# Questions at the interface: a nanobody against polyamine aminopropyltransferase

Target, polyamine aminopropyltransferase from Helicobacter: MWITKNYNEKFQQEYKIESKLLEASGIKHHLEIFNSQAFENIALIDDKILLKTMLPLQSELLAHISACSHKNPKKILIAGSFNLEIAFEFLRHSDLKVDFLQFDLKILESLISFFPHYQSVMQDKRFTLIPQQKEEFLQQNQTKTNFYDIIILENKTDFKAYESLLGEDGILVTKSPHLILETTEVKKQLELLDESFRVKMPFYIPMSLDIQDFYLFASKRFHPTADIMLQRADMLENLEYYHANLHLAAFVIPKEMRNTLFGAIRN

Starting binder, a nanobody, numbered like the target in sequence along its chain: EVQLVESGGGLVQAGGSLRLSCVASGIIWYRQLFAWYRQPPGNERDWVATIWYNRPAPADSVKGRFTVSRDNAKNTLYLQMNSLEPEDTATYYCWDASLVIWGQGTLVTVSS

Co-folded model of the target and the binder:
Amino acid sequence: MWITKNYNEKFQQEYKIESKLLEASGIKHHLEIFNSQAFENIALIDDKILLKTMLPLQSELLAHISACSHKNPKKILIAGSFNLEIAFEFLRHSDLKVDFLQFDLKILESLISFFPHYQSVMQDKRFTLIPQQKEEFLQQNQTKTNFYDIIILENKTDFKAYESLLGEDGILVTKSPHLILETTEVKKQLELLDESFRVKMPFYIPMSLDIQDFYLFASKRFHPTADIMLQRADMLENLEYYHANLHLAAFVIPKEMRNTLFGAIRN
Amino acid sequence: EVQLVESGGGLVQAGGSLRLSCVASGIIWYRQLFAWYRQPPGNERDWVATIWYNRPAPADSVKGRFTVSRDNAKNTLYLQMNSLEPEDTATYYCWDASLVIWGQGTLVTVSS
């Protein structure tokens, strides 16, 4: 049996499953969890997919690219995601505190027993689940300034609303359109990033099976390859994927994309 | 039918305390994620506190003043509210993430 993930109106991806394990509807999202020989578990959440055995690849890169680019990060926000493995990876760094913005608690609770580390993240005192929608959260926090050192947005809508929460040395990582299939839209989004960002660079998750694993790195101060904290990267233990050379490689984009994005990228 | 019933609201002077209860029908020990929200008059609903297993997490606006807890044997969630201020005036709701249900709410009025 095969399940389908649609990318857009033009193409789709299929994944082989053995059985459906769970189906749940939350406030706005619909979850199906499957057993799969290739990936152990697959979670389909609307049009997004979580492949259990592949989660460390994406999660390690998102967390450690940003945490090893910032000189002294302390407070992290993750929004637009059901992937607690990103929080788990940030929590490998001592003294980091992680806020996770997710209002659809039914979906999140349904995932906890199927995916690695979700229970340990939920028990970590440095982790805070914030069960609010974006609009409520931003309104309640509109008087805070210089609050987050790193913000991870796992959707490509309305990153402008989160820019005001970044500290002076803050890093924003936001989901990007596909670098090859949607390069013109990537250019538009790079141009929309606030002018206070001295660095604006696309990156991808090398070897990812998810065609949505493209990101924009926007930083007020630190460059992700020139300012990489090599000693911090080397001291991370028990990782499966991330290391300093893979971090650097994630920013090496094909020649045609580099030419098309010229003038919008800020190195 | 599964229900959540809040109680313990009422009129209290500023600086006072109240304890809210949320009694759930059905067994709650295996349901892991609950929250308290409040809706001030004429305003949007705000998050107050979450509890996952026995680990409470209050919102910044009430941290140090409000404490959330659960008693699995009684299928009850609690919100202990101390040092109440007039801005805490709201209808308070409990939320069960597993069932995606709200209670009916209990009104708390804090007078100056």
């Amino acid at each position: 049996m095969w399940i389908t993930k649609n990318y857009n109106e033009k193409f789709q991806q299929e994944y082989k499953i053995e059985s459906k394990l769970l189906e749940a509807s939350g406030i706005k999202h619909h979850l199906e969890i499957f057993n799969s020989q290739a990936f152990e578990n697959i979670a389909l959440i609307d049009d997004k997919i979580l492949l259990k055995t592949m989660l460390p690849l994406q999660s390690e890169l998102l967390a450690h690219i940003s945490a090893c680019s910032h000189k002294n990060p302390k407070k992290i926000l993750i929004a637009g995601s059901f992937n607690l493995e990103i929080a788990f990876e940030f929590l490998r760094h001592s003294d980091l505190k992680v806020d996770f913005l997710q209002f659809d608690l039914k979906i999140l609770e349904s995932l906890i027993s199927f995916f690695p580390h979700y229970q340990s993240v939920m028990q970590d005192k440095r982790f805070t689940l914030i069960p609010q929608q974006k609009e409520e959260f931003l309104q309640q926090n509109q008087t805070k300034t210089n609050f987050y050192d790193i913000i991870i947005l796992e959707n490509k809508t309305d990153f402008k609303a989160y820019e005001s929460l970044l500290g002076e040395d803050g890093i924003l990582v936001t989901k990007s359109p596909h670098l090859i299939l949607e390069t013109t839209e990537v250019k538009k989004q790079l141009e929309l990033l606030d002018e206070s960002f001295r660095v604006k660079m696309p990156f991808y998750i090398p070897m990812s099976l998810d065609i949505q694993d493209f990101y924009l790195f926007a930083s007020k101060r630190f460059h992700p390859t020139a300012d990489i904290m090599l000693q911090r990267a080397d001291m991370l233990e028990n990782l499966e994927y991330y290391h300093a050379n893979l971090h650097l490689a994630a920013f090496v984009i094909p020649k045609e994309m580099r030419n098309t994005l010229f003038g919008a990228i800020r190195n | 039918e599964v229900q959540l019933v809040e109680s313990g609201g009422g009129l209290v002077q500023a600086g006072g305390s109240l304890r809210l209860s949320c009694v759930a029908s059905g067994i709650i020990w295996y349901r892991q994620l609950f929250a308290w929200y409040r809706q001030p008059p004429g305003n949007e609903r705000d998050w107050v506190a979450t509890i996952w297993y026995n680990r409470p997490a209050p919102a910044d606006s009430v941290k140090g003043r409000f404490t959330v807890s659960r008693d699995n044997a009684k299928n009850t969630l609690y919100l202990q509210m101390n040092s109440l201020e007039p801005e805490d005036t709201a209808t308070y709701y409990c939320w069960d993430a597993s069932l995606v249900i709200w209670g009916q709410g209990t009104l708390v009025t804090v007078s100056s």

Every structure and every binding outcome described here is a computer prediction, not a laboratory measurement.

## The second loop, CDR2

R55 sits in the binder's CDR2. The starting design has no reliably predicted placement on the target, so what R55 touches can't be said. Does the R55W variant weaken or strengthen the association of the binder with the target?

It is predicted to strengthen it, so W55 is carried forward. In the model, W55 lies against the target's Q123. A broad aromatic ring can cover more surface there, which may help, though without a dependable starting pose there is no true before-and-after.

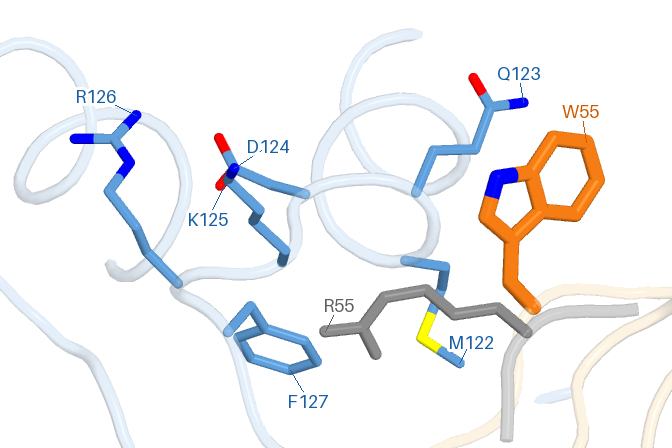
R55W, with the old side chain in gray, the new one in orange and target residues M122, Q123, D124, K125, R126 and F127 in blue. Each close-up shows one of several predicted models, with close polar atoms joined by dashes; only those that persist from model to model count as bonds in the text.

Three positions back in the same loop, W52 rests against I112, Q119, M122 and Q123 of the target. I'm worried W52F might wreck binding. Should I be?

No, the swap is predicted to enhance it, and F52 joins the best design so far. F52 touches the same four target residues as W52 did, so the contacts don't explain the gain. They show only that a smaller aromatic ring still serves here.

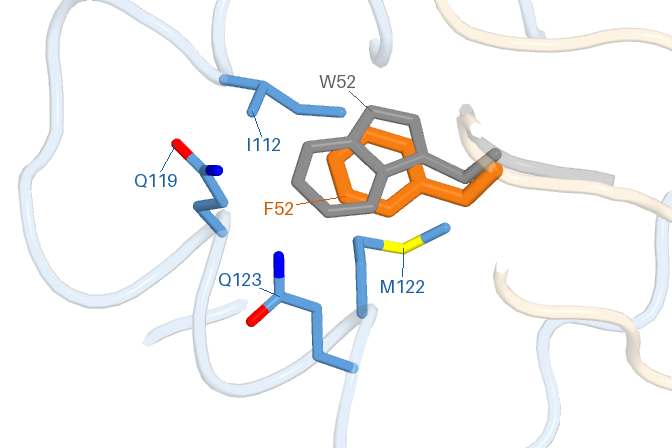
W52F beside target residues I112, Q119, M122 and Q123.

## The first loop, CDR1, and its neighbours

Q32, in CDR1, lies against the target's E109 and hydrogen-bonds to it through its own backbone. A57, in CDR2, has no lasting contact with the target. Q32L and A57F together: keep or toss, binding-wise?

Toss; binding is predicted to worsen greatly. The model no longer places the binder with confidence, so there are no new contacts to read. Nor can the damage be assigned to either swap, since they came together. The best design so far keeps Q32 and A57.

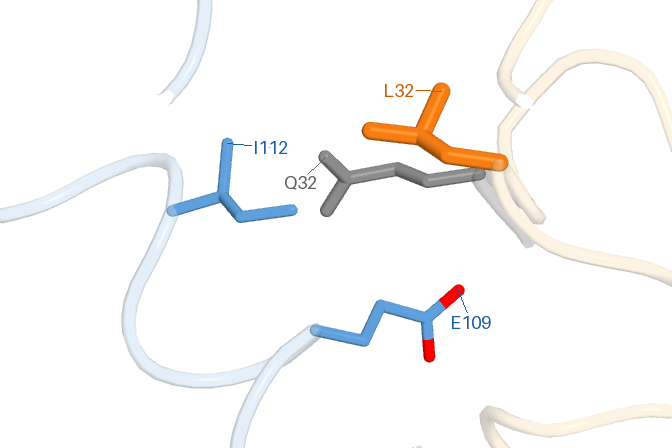
Q32L, laid onto the earlier design's pose, with target residues E109 and I112.

This trial combines Q32L, L33A and A97Y. Q32 and its neighbour L33 both lie against the target's E109 and both hydrogen-bond to it through their backbones; A97, in CDR3, sits against L105. Does the triple variant weaken or strengthen the association of the binder with the target?

It weakens it, by a large predicted margin, and the three swaps are dropped. Again the model finds no dependable placement. L33A removes greasy bulk while A97Y adds a great deal of it, and this trial can't say which change matters.

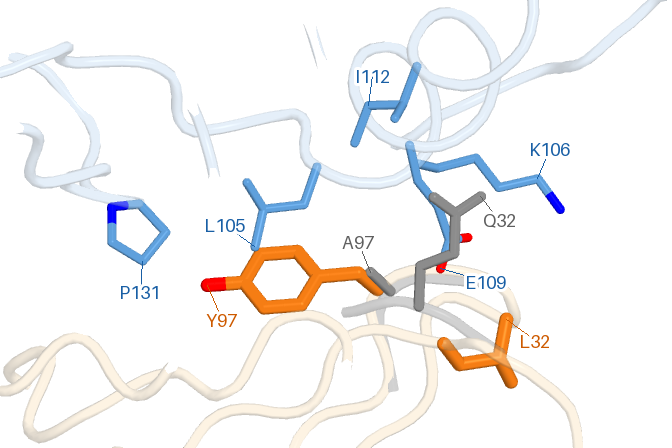
Q32L and A97Y, laid onto the earlier design's pose, with target residues L105, K106, E109, I112 and P131.

Now two lysines, Q32K and T50K. Q32 is still at E109, while T50, in CDR2, makes only slight contact with the target's L129 and P131. I'm worried the pair might wreck binding. Should I be?

Yes, binding is predicted to worsen greatly, and the pose is no longer dependable. Opposite charge near E109 might have seemed attractive for K32, but it doesn't rescue the pair. A charged K50 beside nonpolar L129 and P131 is a plausible problem, though not an isolated one. Neither swap is kept.

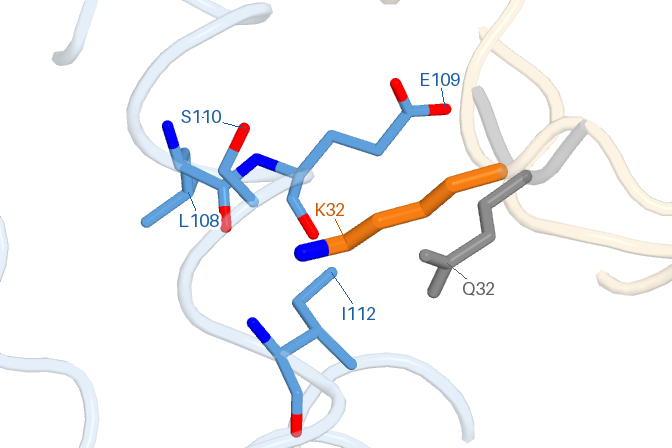
Q32K, laid onto the earlier design's pose, with target residues L108, E109, S110 and I112.

The next trial joins R31E in CDR1, F52H in CDR2 and A97F in CDR3. R31 only grazes E109, F52 covers I112, Q119, M122 and Q123, and A97 sits against L105. R31E, F52H and A97F: keep or toss, binding-wise?

Toss; the predicted loss is large, and so is the loss of confidence in the pose. Part of the trouble may be that E31 brings negative charge towards a negative E109, but three swaps at once leave the blame shared. R31, F52 and A97 stay.

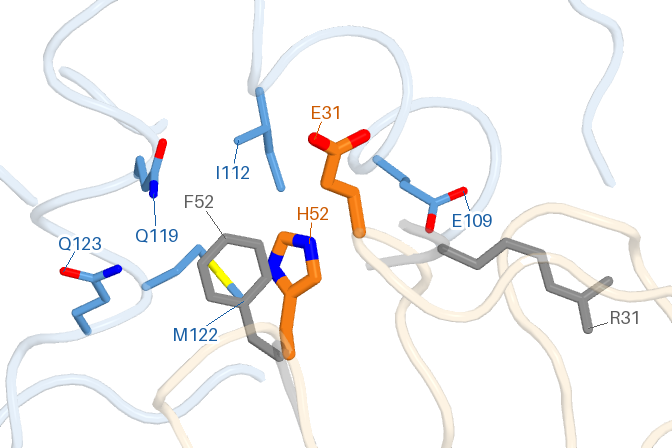
R31E and F52H, laid onto the earlier design's pose, with target residues E109, I112, Q119, M122 and Q123.

A97 now changes alone. It is a small side chain resting against the target's L105. Does the A97Y variant weaken or strengthen the association of the binder with the target?

It weakens it, and the predicted drop is large. No trustworthy pose remains to show where Y97 goes. Because this is a single swap, the result belongs to it: tyrosine is far bulkier than alanine, and there is probably too little room. A97 stays.

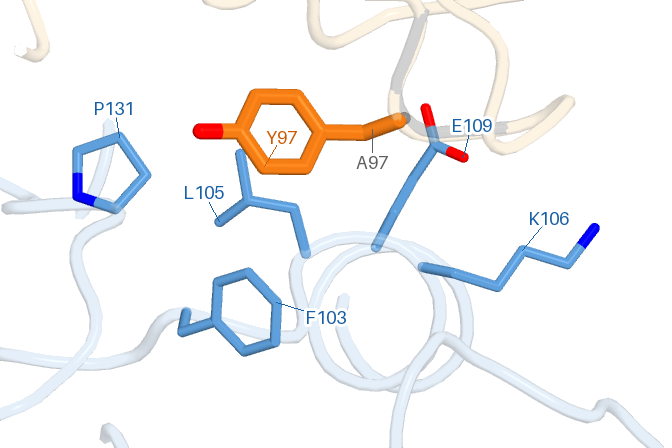
A97Y, laid onto the earlier design's pose, with target residues F103, L105, K106, E109 and P131.

Q32 gets its own trial too, still lying against E109 and still hydrogen-bonded to it through the backbone. I'm worried Q32L might wreck binding. Should I be?

Yes, binding is predicted to worsen, though less severely than in the combinations containing this swap. L32 keeps the backbone hydrogen bond but no longer lies against E109. A nonpolar side chain is likely a poorer neighbour for a charged residue. Q32 is retained.

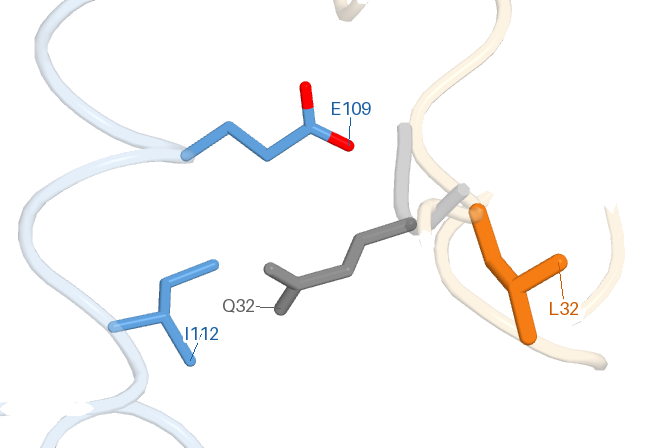
Q32L beside target residues E109 and I112.

R31 touches E109 only lightly, despite the opposite charges. R31A: keep or toss, binding-wise?

Either; binding is predicted to be about the same. A31 touches E109 just as lightly, which suggests that the arginine's charge and length earn little here. With no gain, the best design so far keeps R31.

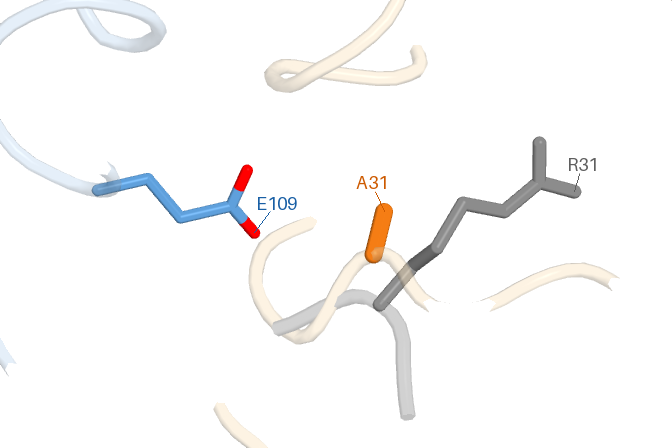
R31A beside target residue E109.

## CDR2 at positions 54 and 57

N54 and A57 both lack a lasting contact with the target. Does the variant carrying N54E and A57F weaken or strengthen the association of the binder with the target?

It is predicted to strengthen it, and both swaps are carried forward. F57 now lies against M122, F127, T128 and L129, while E54 still touches nothing lastingly. Nearby, L33 gains contact with M122 and L129, and the backbone of W47 hydrogen-bonds to Q140; F52 loses Q123, and S98 loses a backbone hydrogen bond to E109. An aromatic ring among largely nonpolar neighbours is a likely source of the gain, but N54E was not tested apart.

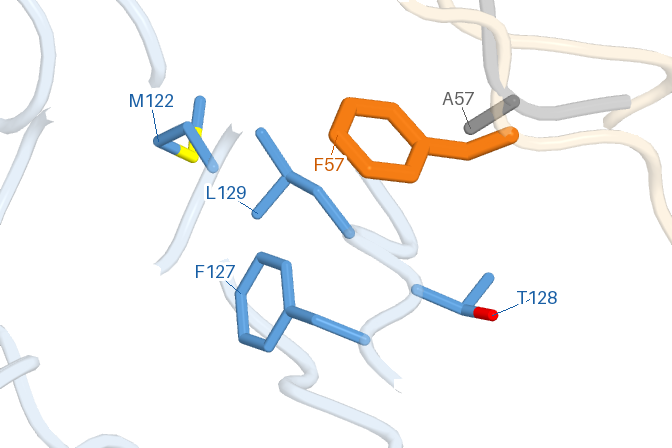
A57F beside target residues M122, F127, T128 and L129.

## CDR1 and CDR3

Here W29D and Q32L in CDR1 meet L99E in CDR3. W29 and L99 have no lasting contact with the target; Q32 has its familiar contact and backbone hydrogen bond at E109. I'm worried the trio might wreck binding. Should I be?

No, together they are predicted to enhance it, and all three are carried forward. L32 keeps both of Q32's interactions with E109, while D29 and E99 gain no lasting contact. Elsewhere, D60 loses a salt bridge with K75 and W95 loses L105. The contacts don't explain the improvement, and no single swap can claim it.

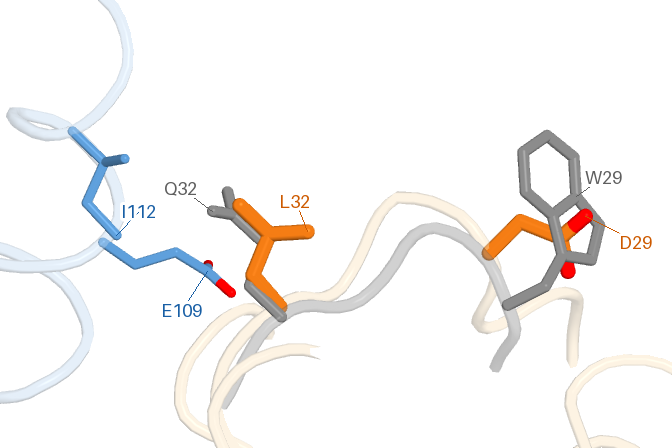
W29D and Q32L beside target residues E109 and I112.

S98, in CDR3, hydrogen-bonds to the target's E109 and, through its backbone, to K106. S98A: keep or toss, binding-wise?

Toss; binding is predicted to worsen. A98 keeps the backbone bond to K106 but loses the bond to E109. Alanine has no hydroxyl group, so this lost polar contact is the likely cost. S98 stays.

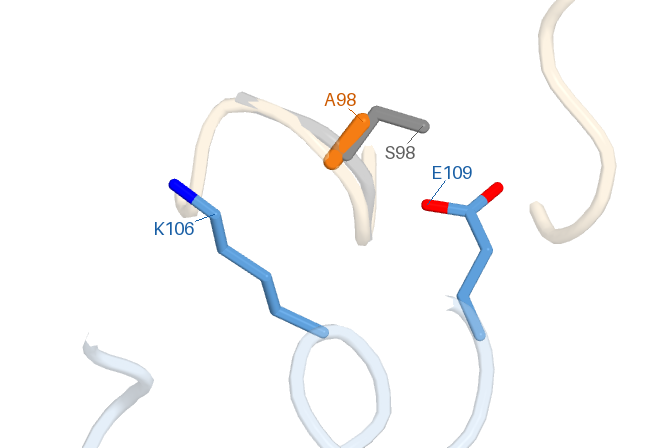
S98A beside target residues K106 and E109.

R31 returns, still only grazing E109. Does the R31Q variant weaken or strengthen the association of the binder with the target?

It is predicted to strengthen it, and Q31 is carried forward. Q31 lies more fully against E109, and the whole pose shifts. F52 gains L105, E109 and L129, while L32 loses its contact and backbone hydrogen bond at E109, and L33 loses its backbone bond there. The extra nonpolar contact made by F52 may outweigh those losses.

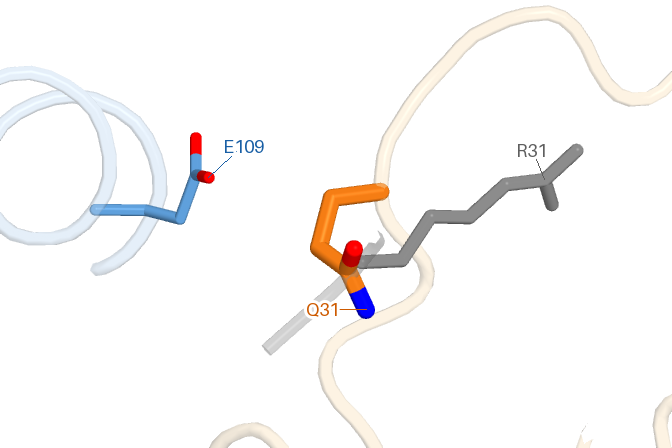
R31Q beside target residue E109.

V100, in CDR3, touches the target's I27 and F103. I'm worried V100F might wreck binding. Should I be?

Yes, binding is predicted to worsen greatly, so V100 stays. F100 reaches G26 and I27 but gives up F103. Around it, W95 gains I27 yet loses F103 and P131, and F52 loses L105. The larger ring probably fits poorly and disturbs its neighbours.

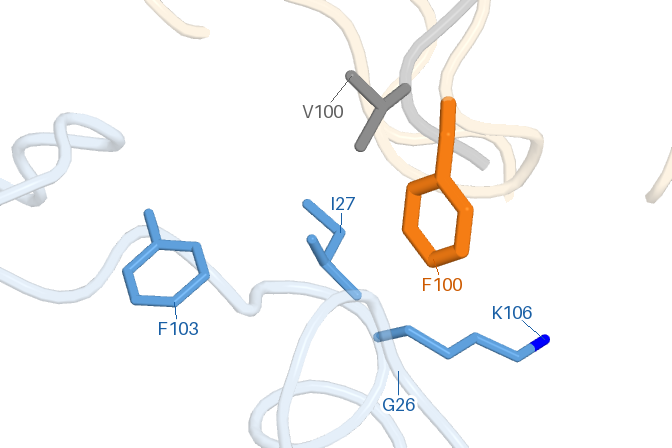
V100F beside target residues G26, I27, F103 and K106.

## Position 57 and the charge at 99

F57 now lies against M122, F127, T128 and L129. F57W: keep or toss, binding-wise?

Toss; the predicted loss is large. Yet W57 keeps all four contacts and adds a hydrogen bond to the backbone of F127. The pose shifts, however: L32 and L33 regain their backbone bonds to E109, and L32 its contact there, while F52 loses L105, E109 and L129. Tryptophan's extra size may force that trade. F57 stays.

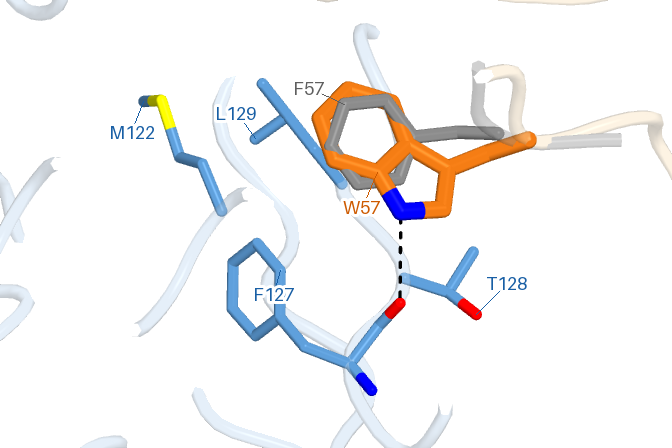
F57W beside target residues M122, F127, T128 and L129.

F57L is now paired with E99R. F57 has the same four neighbours, and E99, in the current pose, forms a salt bridge with the target's K106. Does the double variant weaken or strengthen the association of the binder with the target?

It weakens it, by a large predicted margin, and the model loses a dependable pose. R99 would put positive charge near positive K106, a likely handicap, while L57 gives up the aromatic ring. The trial can't divide the blame, and neither swap is kept.

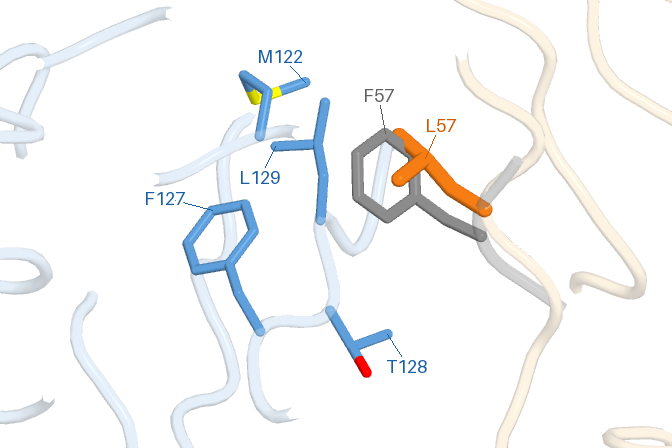
F57L beside target residues M122, F127, T128 and L129.

The overall best is therefore the design that gained R31Q. It also carries W29D, Q32L, W52F, N54E, R55W, A57F and L99E, and is predicted to bind far better than the start, with a confidently modelled interface.

Final design: EVQLVESGGGLVQAGGSLRLSCVASGIIDYQLLFAWYRQPPGNERDWVATIFYEWPFPADSVKGRFTVSRDNAKNTLYLQMNSLEPEDTATYYCWDASEVIWGQGTLVTVSS

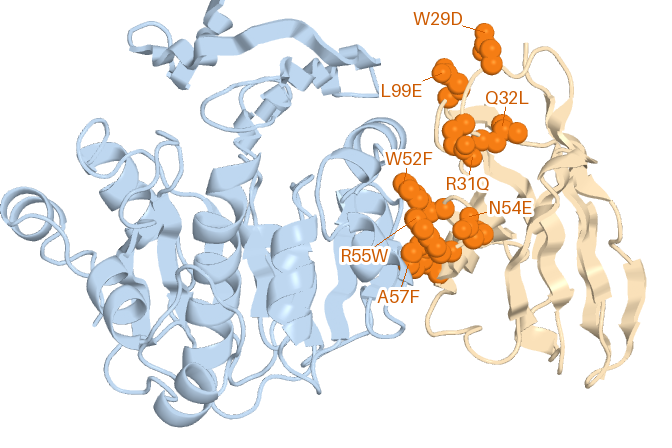
The whole final complex, with the target in pale blue, the binder in pale orange and the side chains that differ from the start as orange spheres.

## What this target wants from a binder

The predictions favor an aromatic patch from CDR2. F52 covers L105, L108, E109, I112, M122 and L129; W55 covers I112, Q119, M122 and Q123; F57 covers M122, F127, T128 and L129. Size matters: phenylalanine is preferred to tryptophan at 52 and 57, while tryptophan is preferred to arginine at 55. Leucine at 57 is doubtful, having failed only alongside E99R.

In CDR3, the predictions favor a small residue at 97, beside L105, and valine rather than phenylalanine at 100, beside I27 and F103. W95 adds contact with F103 and P131. In the framework, W47 covers I130, P131 and Q132.

Around E109, polar, uncharged side chains look useful: Q31 lies against it, Y53 hydrogen-bonds to it, and removing the hydroxyl of S98 is costly in the background tested. Position 32 is unsettled, since Q32L hurts alone but belongs to a trio that helps. Negative side chains suit the target's lysines, with E99 facing K106 and D60 facing K75, though neither bridge has been tested in isolation.

What to avoid, on these predictions, is bulk at 97 or 100. More tentatively, because those swaps came in groups, avoid lysine at 50, negative charge at 31 and positive charge at 99.